# Design review: a nanobody against a DUF2007 domain-containing protein

This site on a DUF2007 domain-containing protein poses a problem of mixed chemistry. A helix exposes hydrophobic side chains among polar and acidic ones, while a nearby strand presents backbone hydrogen-bonding groups and a lysine. A binder has to cover the greasy surface without stripping water from polar groups that it cannot pair.

Target sequence: MEKNWVKIYTSTNYYQSEMVKQALAGQDIETVLLNKQDSSHRTFGNIEVYVHQSNFSDAIEILILNQIIL

Starting nanobody (VHH): QVQLVESGGGLVQPGGSLRLSCVASGFSDEYDEYYLMGWFRQAPGKEREGLSRIFGGDGSITSYSDSVKGRFTISRDNAKNTVYLQMNSLKPEDTAVYYCARYEFTIGFDDDSLYWGQGTQVTVSS

Backbone model:
């Protein structure tokens, strides 16, 4: 991940991280999802969501307003 | 050395008010725009519950849990490095240890950091 990107969300649950990605994409915020889980065991690792730092404030506002982070 | 220190807890009657303060010290300003402050509470035998968060340079972005919305107000005074929780219309079920927290987001692959205060007791009882 480039230095200009900020991890704004992480979860061991793929669907939760994917929902976060979709919420941000619905507001035209470019996101990168990195799945660091072991494909064989799905219980190790995290699914991380990144945004460019220029979108950080907008992204956090969206997460707060949608009660994704409290 | 970074530190979050809560104050303002105590014993109050139902329907009363309290104002909690959380003073932050020792934090680097290198990531000044990449953090949230928030209030949490934990009653005996229960899980820690998120109550409110504040974000934005002017403190304009706030959120509240349904259990406190309309009764509690979060605010921030950046000149004093202090976040407040104004608690009105207190109920016995608000009895808990109240914690201030600071979540710092990092740029790149480094992990985010979460800092907690030691807590301040709030007791609502007649």
């Amino acid at each position: 991940m480039e230095k200009n990107w900020v991890k704004i969300y992480t979860s061991t649950n793929y669907y939760q991280s994917e929902m976060v990605k979709q919420a941000l994409a619905g507001q035209d915020i470019e996101t990168v999802l990195l799945n660091k889980q072991d494909s064989s065991h799905r219980t190790f690792g995290n699914i991380e969501v990144y945004v460019h730092q220029s979108n950080f404030s907008d992204a956090i506002e969206i997460l707060i307003l949608n009660q994704i982070i409290l | 050395q970074v530190q979050l220190v809560e104050s303002g807890g105590g014993l109050v009657q139902p329907g009363g008010s309290l104002r909690l303060s959380c003073v932050a010290s020792g934090f680097s300003d290198e990531y000044d725009e990449y953090y949230l402050m928030g209030w949490f509470r934990q009653a005996p035998g229960k899980e820690r519950e998120g109550l409110s968060r504040i974000f934005g340079g002017d403190g304009s972005i706030t959120s509240y849990s349904d259990s406190v919305k309309g009764r509690f107000t979060i605010s921030r005074d950046n000149a004093k490095n202090t976040v407040y929780l104004q608690m009105n219309s207190l109920k016995p079920e608000d009895t808990a240890v109240y914690y201030c927290a600071r979540y710092e987001f990092t740029i790149g692959f480094d992990d985010d950091s979460l800092y907690w205060g030691q807590g301040t007791q709030v007791t609502v009882s007649s």

Numbering runs sequentially along each chain and follows no antibody scheme. All structures, and all verdicts on whether a mutation helps, harms or preserves binding, are computed rather than measured. In each round, a script chooses mutations and applies them to the running best.

At the start, the binder's Tyr34 (CDR1), Phe55 (CDR2) and Phe105 (CDR3) gather around Phe56 on the target helix. CDR2 also reaches the end of the target chain, and CDR3 runs along the strand.

## The aromatic cluster and its neighbours

In round 1, Tyr34 to Trp and Phe105 to Tyr, when placed in the running best, leave predicted binding about where it was. The original Tyr34 rests against target Gln53 and Phe56, and binder Phe105 against target Ile8, Phe56 and Ile60. Both replacements are aromatic and might cover similar ground, but the variant's placement is too uncertain to confirm this. The starting design remains the running best.

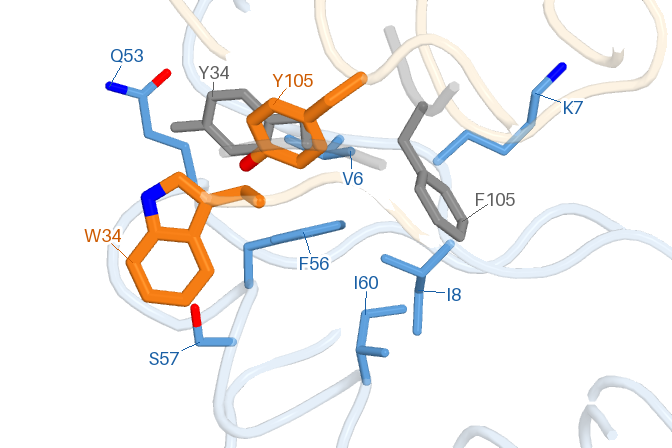
Phe105 to Tyr and Tyr34 to Trp are laid onto the earlier pose near target Ile8, Gln53, Phe56 and Ile60, with old side chains gray, new ones orange and target residues blue. Dashes in these pictures mark polar contacts in a single prediction; a bond that most other predictions lack is treated as absent in the text.

For round 2, I'd call Arg53 to Met with Phe55 to Arg roughly neutral for predicted binding. Methionine keeps the contact with target Ile69 and Leu70 but loses arginine's hydrogen bond to the Leu70 backbone. Binder Arg55 still lies against target Phe56 and Ser57, giving up Ile60 and gaining a hydrogen bond to Ser57. Gains and losses may offset each other, and neither mutation is kept.

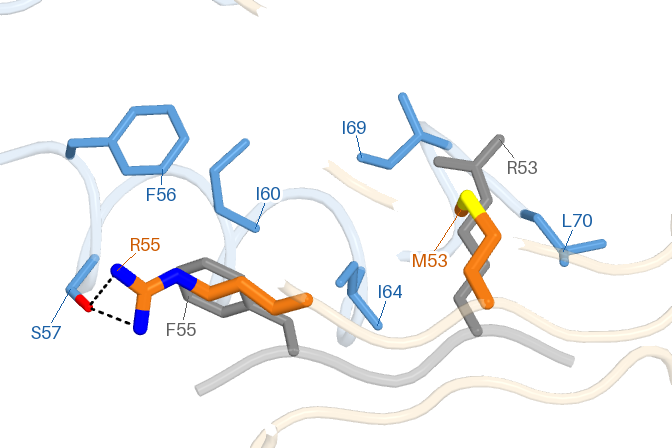
Phe55 to Arg and Arg53 to Met appear with target Phe56, Ser57, Ile60, Ile69 and Leu70.

Round 3 evaluates Phe105 to Tyr with Phe109 to Trp for the effect on binding, and the computed call is neutral. Tyrosine meets target Ile8, Phe56 and Ile60 just as phenylalanine does, suggesting room for a hydroxyl. Binder Phe109 only grazes target Leu34 and Tyr50, whereas tryptophan settles against target Met1. That new contact brings no evident gain, and the pair is set aside.

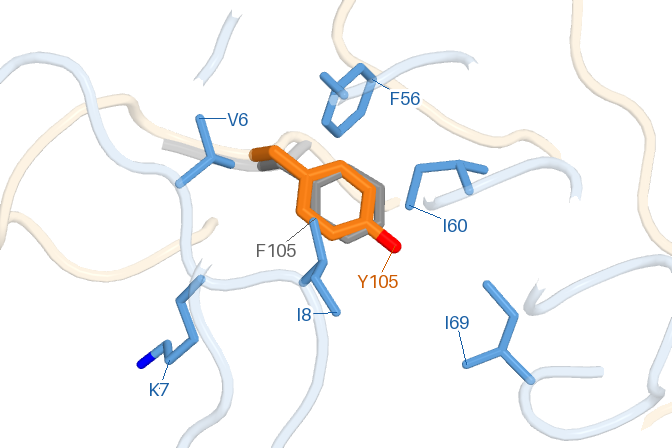
Phe105 to Tyr is shown among target Ile8, Phe56 and Ile60.

The round 4 variant is built from the running best with Tyr34 to Phe, Phe105 to Trp and Gly108 to Val, and it is predicted to be the weaker binder. Before mutation, both rings touch target Phe56, and binder Gly108 pairs backbone to backbone with target Trp5. The variant has no dependable pose. A bulkier ring or a branched residue in place of glycine could crowd the strand, and the lost hydroxyl may also matter.

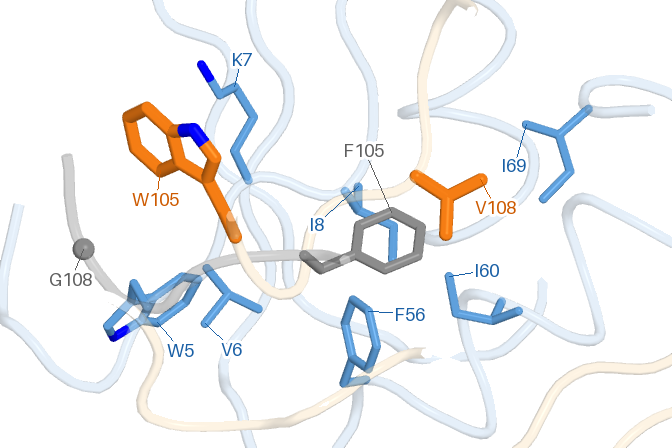
Phe105 to Trp and Gly108 to Val are drawn with target Trp5, Ile8, Phe56 and Ile60.

In round 5, Leu36 to Phe, Arg53 to Glu and Gly108 to Leu are together expected to lower affinity. Binder Leu36 starts at the fringe of target Ile60, Ile64 and Ile69, and the new contacts are unresolved. A glutamate side chain cannot donate arginine's hydrogen bond to target Leu70, while leucine may restrict a backbone shape that lets glycine pair with target Trp5.

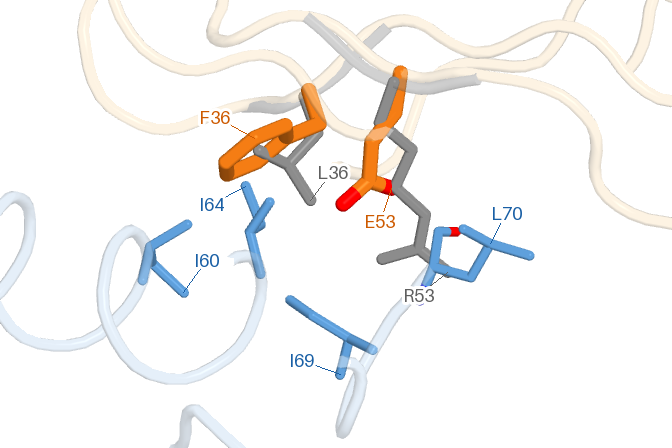
Arg53 to Glu and Leu36 to Phe are overlaid on the earlier pose beside target Ile60, Ile64, Ile69 and Leu70.

Round 6 places Tyr34 to Val and Phe55 to Pro in the running best, and predicted binding shifts unfavorably. The two original rings cover target Gln53, Phe56, Ser57 and Ile60 between them. No reliable arrangement emerges for the variant, but valine and proline both have a shorter reach and plausibly leave part of the helix uncovered.

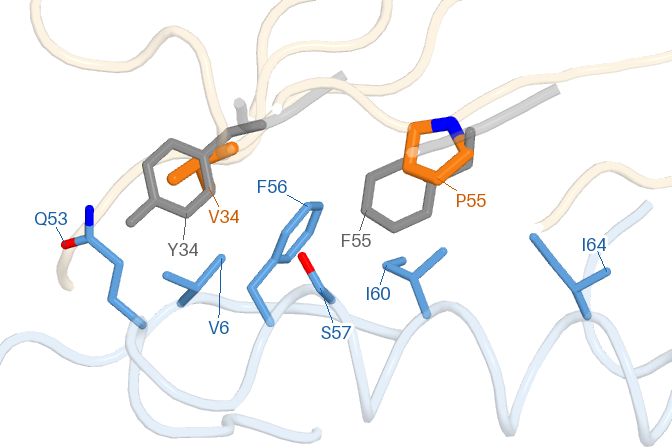
Tyr34 to Val and Phe55 to Pro appear beside target Gln53, Phe56, Ser57 and Ile60.

## CDR3 between strand and helix

In round 7, I'd call Phe105 to Asp, Gly108 to Tyr and Phe109 to Tyr a losing combination for predicted binding. Aspartate puts a charge where a ring sat among target Ile8, Phe56 and Ile60, and burying an unpaired carboxylate is usually costly. The glycine opposite target Trp5 also acquires a large side chain. With the geometry uncertain, either could be responsible, and little can be said about binder Tyr109.

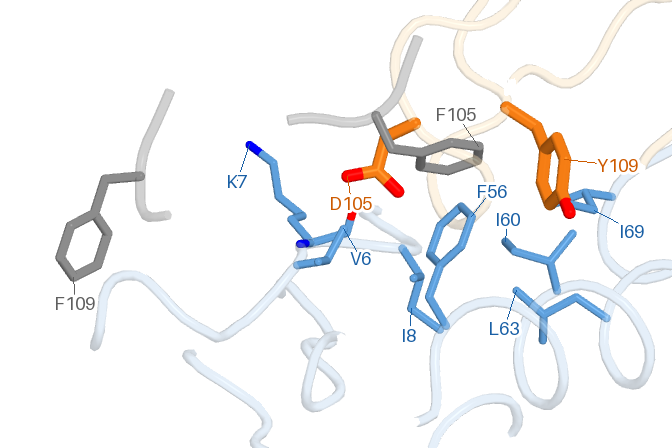
Phe105 to Asp and Phe109 to Tyr are laid onto the earlier pose with target Lys7, Ile8, Phe56 and Ile60.

Round 8 tests Phe105 to Ile, Ile107 to Glu and Phe109 to Trp, and the computed call on binding is unfavorable. The variant cannot be placed with confidence. Ile105 stays hydrophobic but lacks the flat face that spanned target Ile8, Phe56 and Ile60, and Glu107 brings charge to the contact with target Asn4. Since binder Trp109 was tolerated in round 3, the other two are the likelier causes.

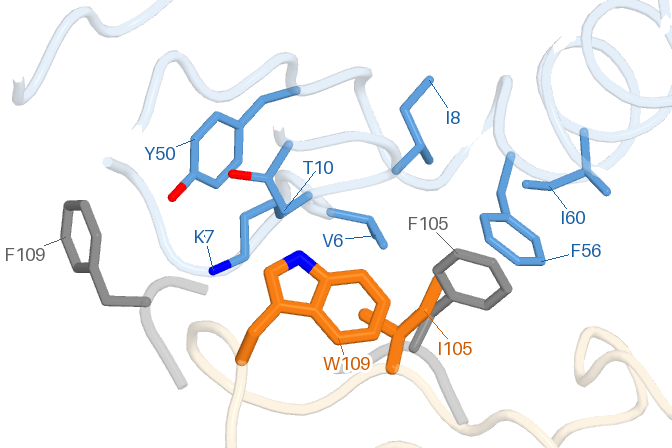
Phe105 to Ile and Phe109 to Trp are superimposed on the earlier pose near target Ile8, Tyr50, Phe56 and Ile60.

## The helix face and the target's tail

Round 9 builds Tyr34 to Phe, Arg53 to His and Ile61 to Leu into the running best, giving the weaker binder in the prediction. Histidine may be too short to reproduce arginine's contacts with target Ile69 and Leu70, and leucine reshapes the side chain lying against target Glu61. Binder Phe34 also featured in round 4, hinting that the tyrosine hydroxyl matters, though neither round isolates it or yields a trustworthy structure.

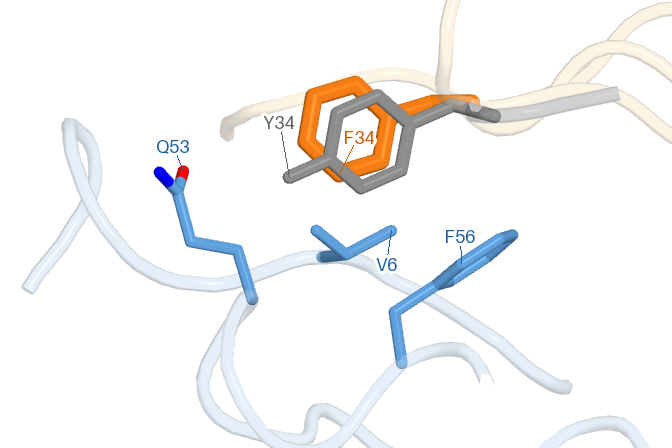
Tyr34 to Phe is shown with target Val6, Gln53 and Phe56.

In round 10, Phe55 to Glu and Ile107 to Tyr are expected to reduce affinity. The ring covering target Phe56, Ser57 and Ile60 becomes an acid, which nearby target Glu61 could repel. Tyrosine adds bulk where isoleucine met target Asn4. These readings rest on the old contacts, because the new ones cannot be assigned.

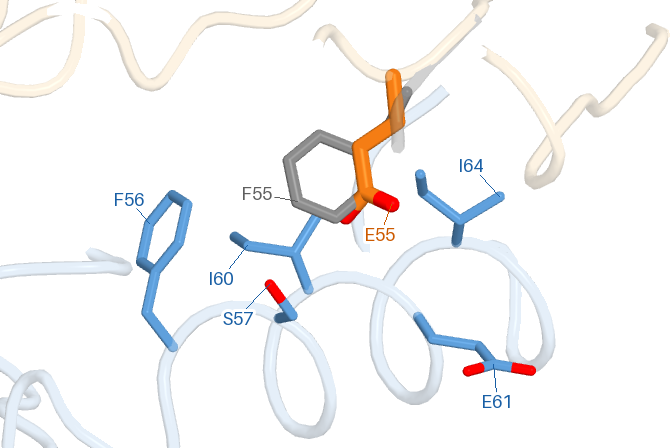
Phe55 to Glu is laid onto the earlier pose beside target Phe56, Ser57, Ile60 and Glu61.

Tyr34 to Gln, Arg53 to Met and Ile61 to His, placed in the running best in round 11, shift modelled binding unfavorably. Binder Met53 was tolerated in round 2, so suspicion falls more on losing the ring beside target Phe56, or on the more polar side chain next to target Glu61. The model is too unsure of the complex to distinguish them.

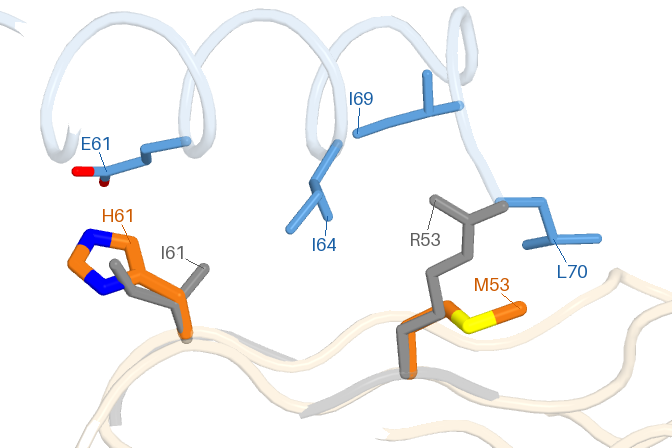
Arg53 to Met and Ile61 to His are overlaid on the earlier pose with target Glu61, Ile64, Ile69 and Leu70.

For round 12, I'd call the set of Tyr34 to Ile, Thr106 to Phe and Asp112 to Glu a loser for predicted binding. Binder Thr106 skims target Val6 and Lys7, and binder Asp112 hardly reaches that lysine. Where their larger replacements go is unclear. As in rounds 6 and 11, removing the ring from binder position 34 may cost contact with target Phe56.

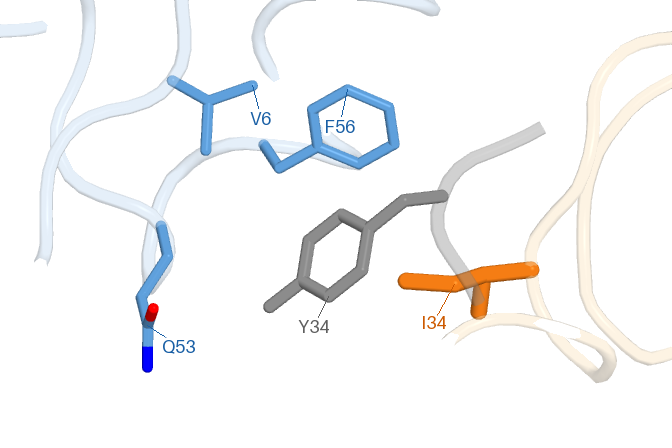
Tyr34 to Ile is superimposed on the earlier pose near target Val6, Gln53 and Phe56.

Round 13 evaluates Arg53 to His with Phe109 to Val, and the predicted effect on binding is unfavorable. Histidine again replaces the arginine that hydrogen-bonds to target Leu70, and valine shortens a side chain already only just within reach of target Leu34 and Tyr50. Both edges of the interface may loosen, although no firm pose shows it.

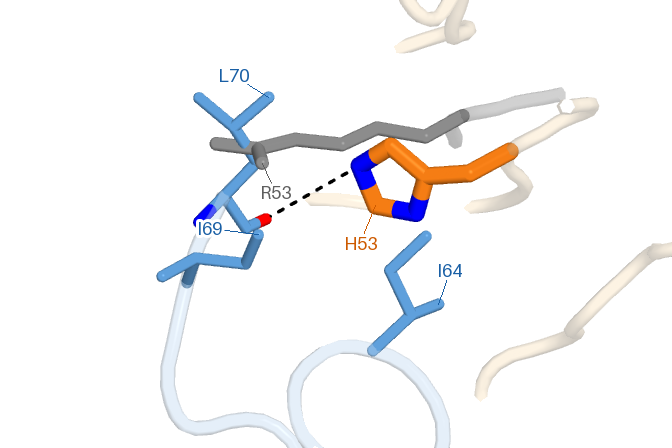
Arg53 to His appears with target Ile64, Ile69 and Leu70.

The round 14 variant carries Phe55 to Trp and Ile61 to Pro, and its predicted binding is neither clearly stronger nor weaker. Tryptophan could plausibly cover target Phe56, Ser57 and Ile60 as phenylalanine does, and proline keeps a compact nonpolar group for the contact with target Glu61. The pose is doubtful, however, and the starting design is still the running best.

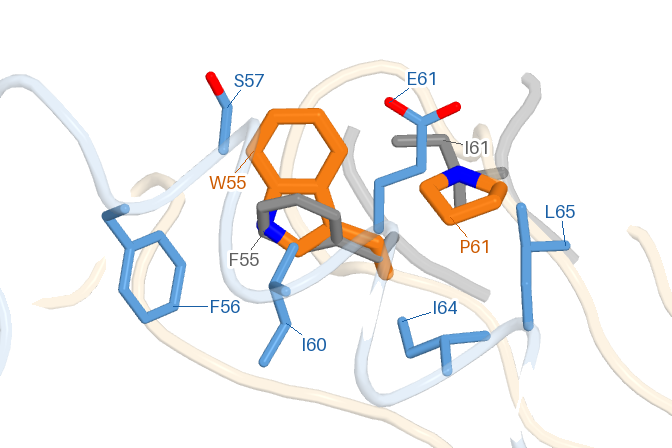
Phe55 to Trp and Ile61 to Pro are drawn with target Phe56, Ser57, Ile60, Glu61 and Ile64.

In round 15, Phe55 to Tyr and Phe109 to Tyr are expected to raise affinity. Binder Tyr55 keeps the ring's contacts with target Phe56, Ser57 and Ile60, extends to Ile64 and hydrogen-bonds to Ser57. It thus combines hydrophobic coverage with the polar contact that arginine offered in round 2. Binder Tyr109 turns a glancing approach to target Tyr50 into real packing, and binder Ile61 and Ser63 both gain contact with target Ile64. Either tyrosine could drive the improvement, and both enter the running best.

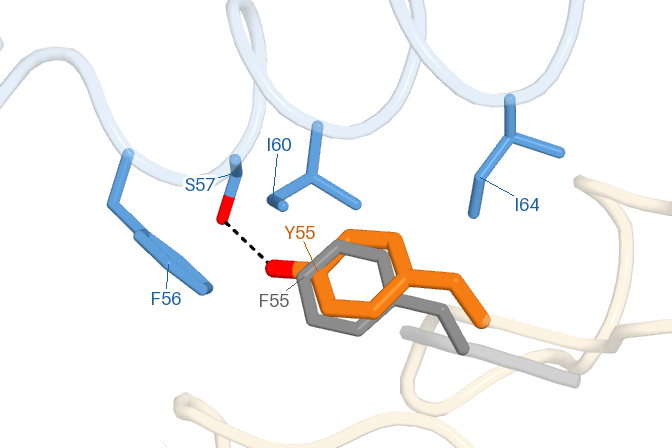
Phe55 to Tyr is shown against target Phe56, Ser57, Ile60 and Ile64.

## The CDR2 and CDR3 flanks

In round 16, Arg53 to Val and Ile107 to Pro, when placed in the running best, shift predicted binding favorably. By now binder Arg53 touches only target Leu70. Valine keeps that contact and adds target Ile64, so a compact hydrophobe appears to suit this patch. Proline keeps isoleucine's contact with target Val6 and exchanges Asn4 for Gln53. The gain comes even though binder Ser63 leaves target Ile64 and binder Asp111 loses its salt bridge to target Lys7. Both mutations are carried forward.

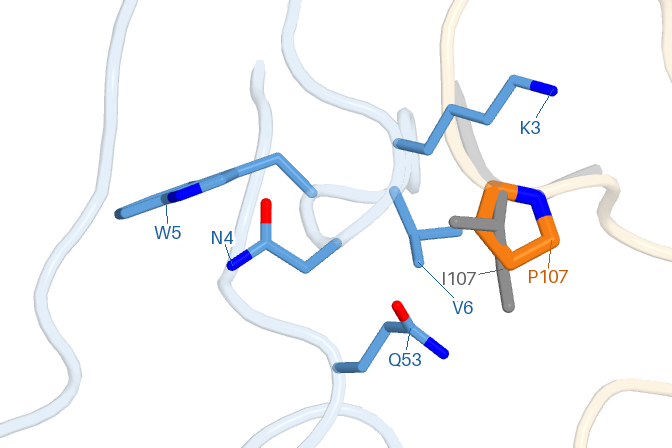
Ile107 to Pro appears with target Asn4, Trp5, Val6 and Gln53.

For round 17, I'd call Gly59 to Leu with Ile61 to Val a winner for predicted binding. Neither glycine nor leucine at binder position 59 makes lasting contact with the target, and valine meets target Glu61, Ile64 and Leu65 just as isoleucine does. Elsewhere, binder Tyr109 picks up target Met1. These contacts do not really explain the gain. Both mutations join the running best.

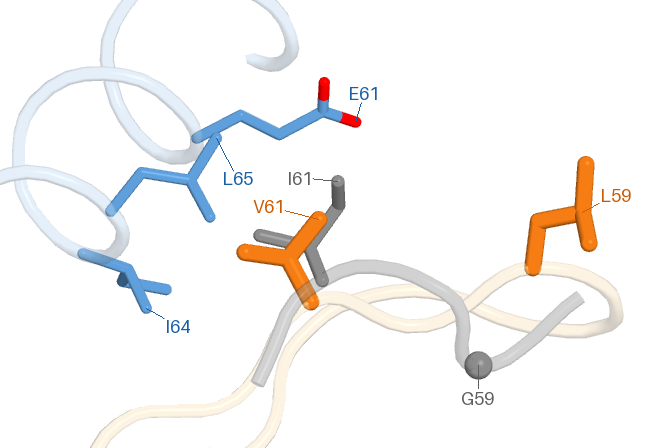
Ile61 to Val and Gly59 to Leu are drawn with target Glu61, Ile64 and Leu65.

Round 18 evaluates Gly56 to Ser, Pro107 to Ile and Asp112 to Asn, and the computed call on binding is favorable. Binder position 56 has no consistent target partner before or after. Proline, by now touching only target Val6, gives way to an isoleucine that reaches target Asn4, Val6 and Gln53. Asparagine, which unlike aspartate can donate a side-chain hydrogen bond, bonds to the backbone of target Lys7, and binder Asp111 regains its salt bridge to that lysine.

There are costs at the helix. Binder Tyr34 loses target Gln53, binder Tyr55 loses target Ile64 and the hydrogen bond to target Ser57, and binder Asp58 comes near the like charge of target Glu61. A better fit along the strand may outweigh these, and all three mutations are kept.

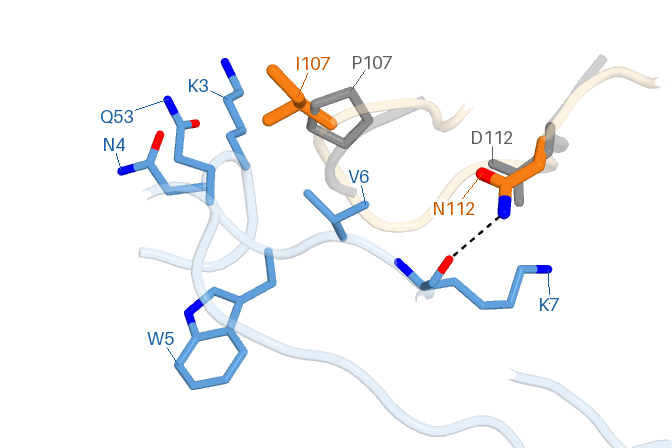
Pro107 to Ile and Asp112 to Asn are shown with target Asn4, Val6, Lys7 and Gln53.

## The whole interface

The round 18 design is the overall best, and it is predicted to bind far better than the start. It carries Arg53 to Val, Phe55 to Tyr, Gly56 to Ser, Gly59 to Leu, Ile61 to Val, Phe109 to Tyr and Asp112 to Asn, and its interface is modelled with confidence.

Final sequence: QVQLVESGGGLVQPGGSLRLSCVASGFSDEYDEYYLMGWFRQAPGKEREGLSVIYSGDLSVTSYSDSVKGRFTISRDNAKNTVYLQMNSLKPEDTAVYYCARYEFTIGYDDNSLYWGQGTQVTVSS

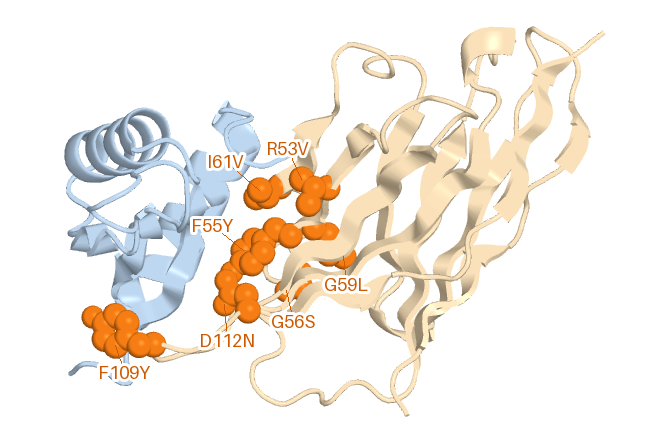
The final complex shows the target in pale blue and the binder in pale orange, with side chains that differ from the start as orange spheres.

Because mutations always came in groups, preferences at single positions are inferences. On the helix, the predictions favor rings at binder positions 34, 55 and 105 around target Phe56: tyrosine at the first two, and phenylalanine or perhaps tyrosine at the third. They also favor compact hydrophobes beside this cluster, with binder Leu36 on target Ile60 and binder Val53 and Val61 on target Ile64. The framework contributes too, including a backbone hydrogen bond between binder Tyr64 and target Gln67.

Along the strand, the predictions favor glycine at binder position 108, whose backbone pairs with target Lys3 and Trp5. It is flanked by a modest nonpolar residue at 107 for target Val6 and a tyrosine at 109 for target Tyr50. An acid at binder position 111 meets the charge of target Lys7, and a neutral amide at 112 meets its backbone.

In the binder, the predictions argue against acids at 53, 55, 105 and 107, histidine at 53, nonaromatic residues at 34 and 105, and bulky replacements for Gly108.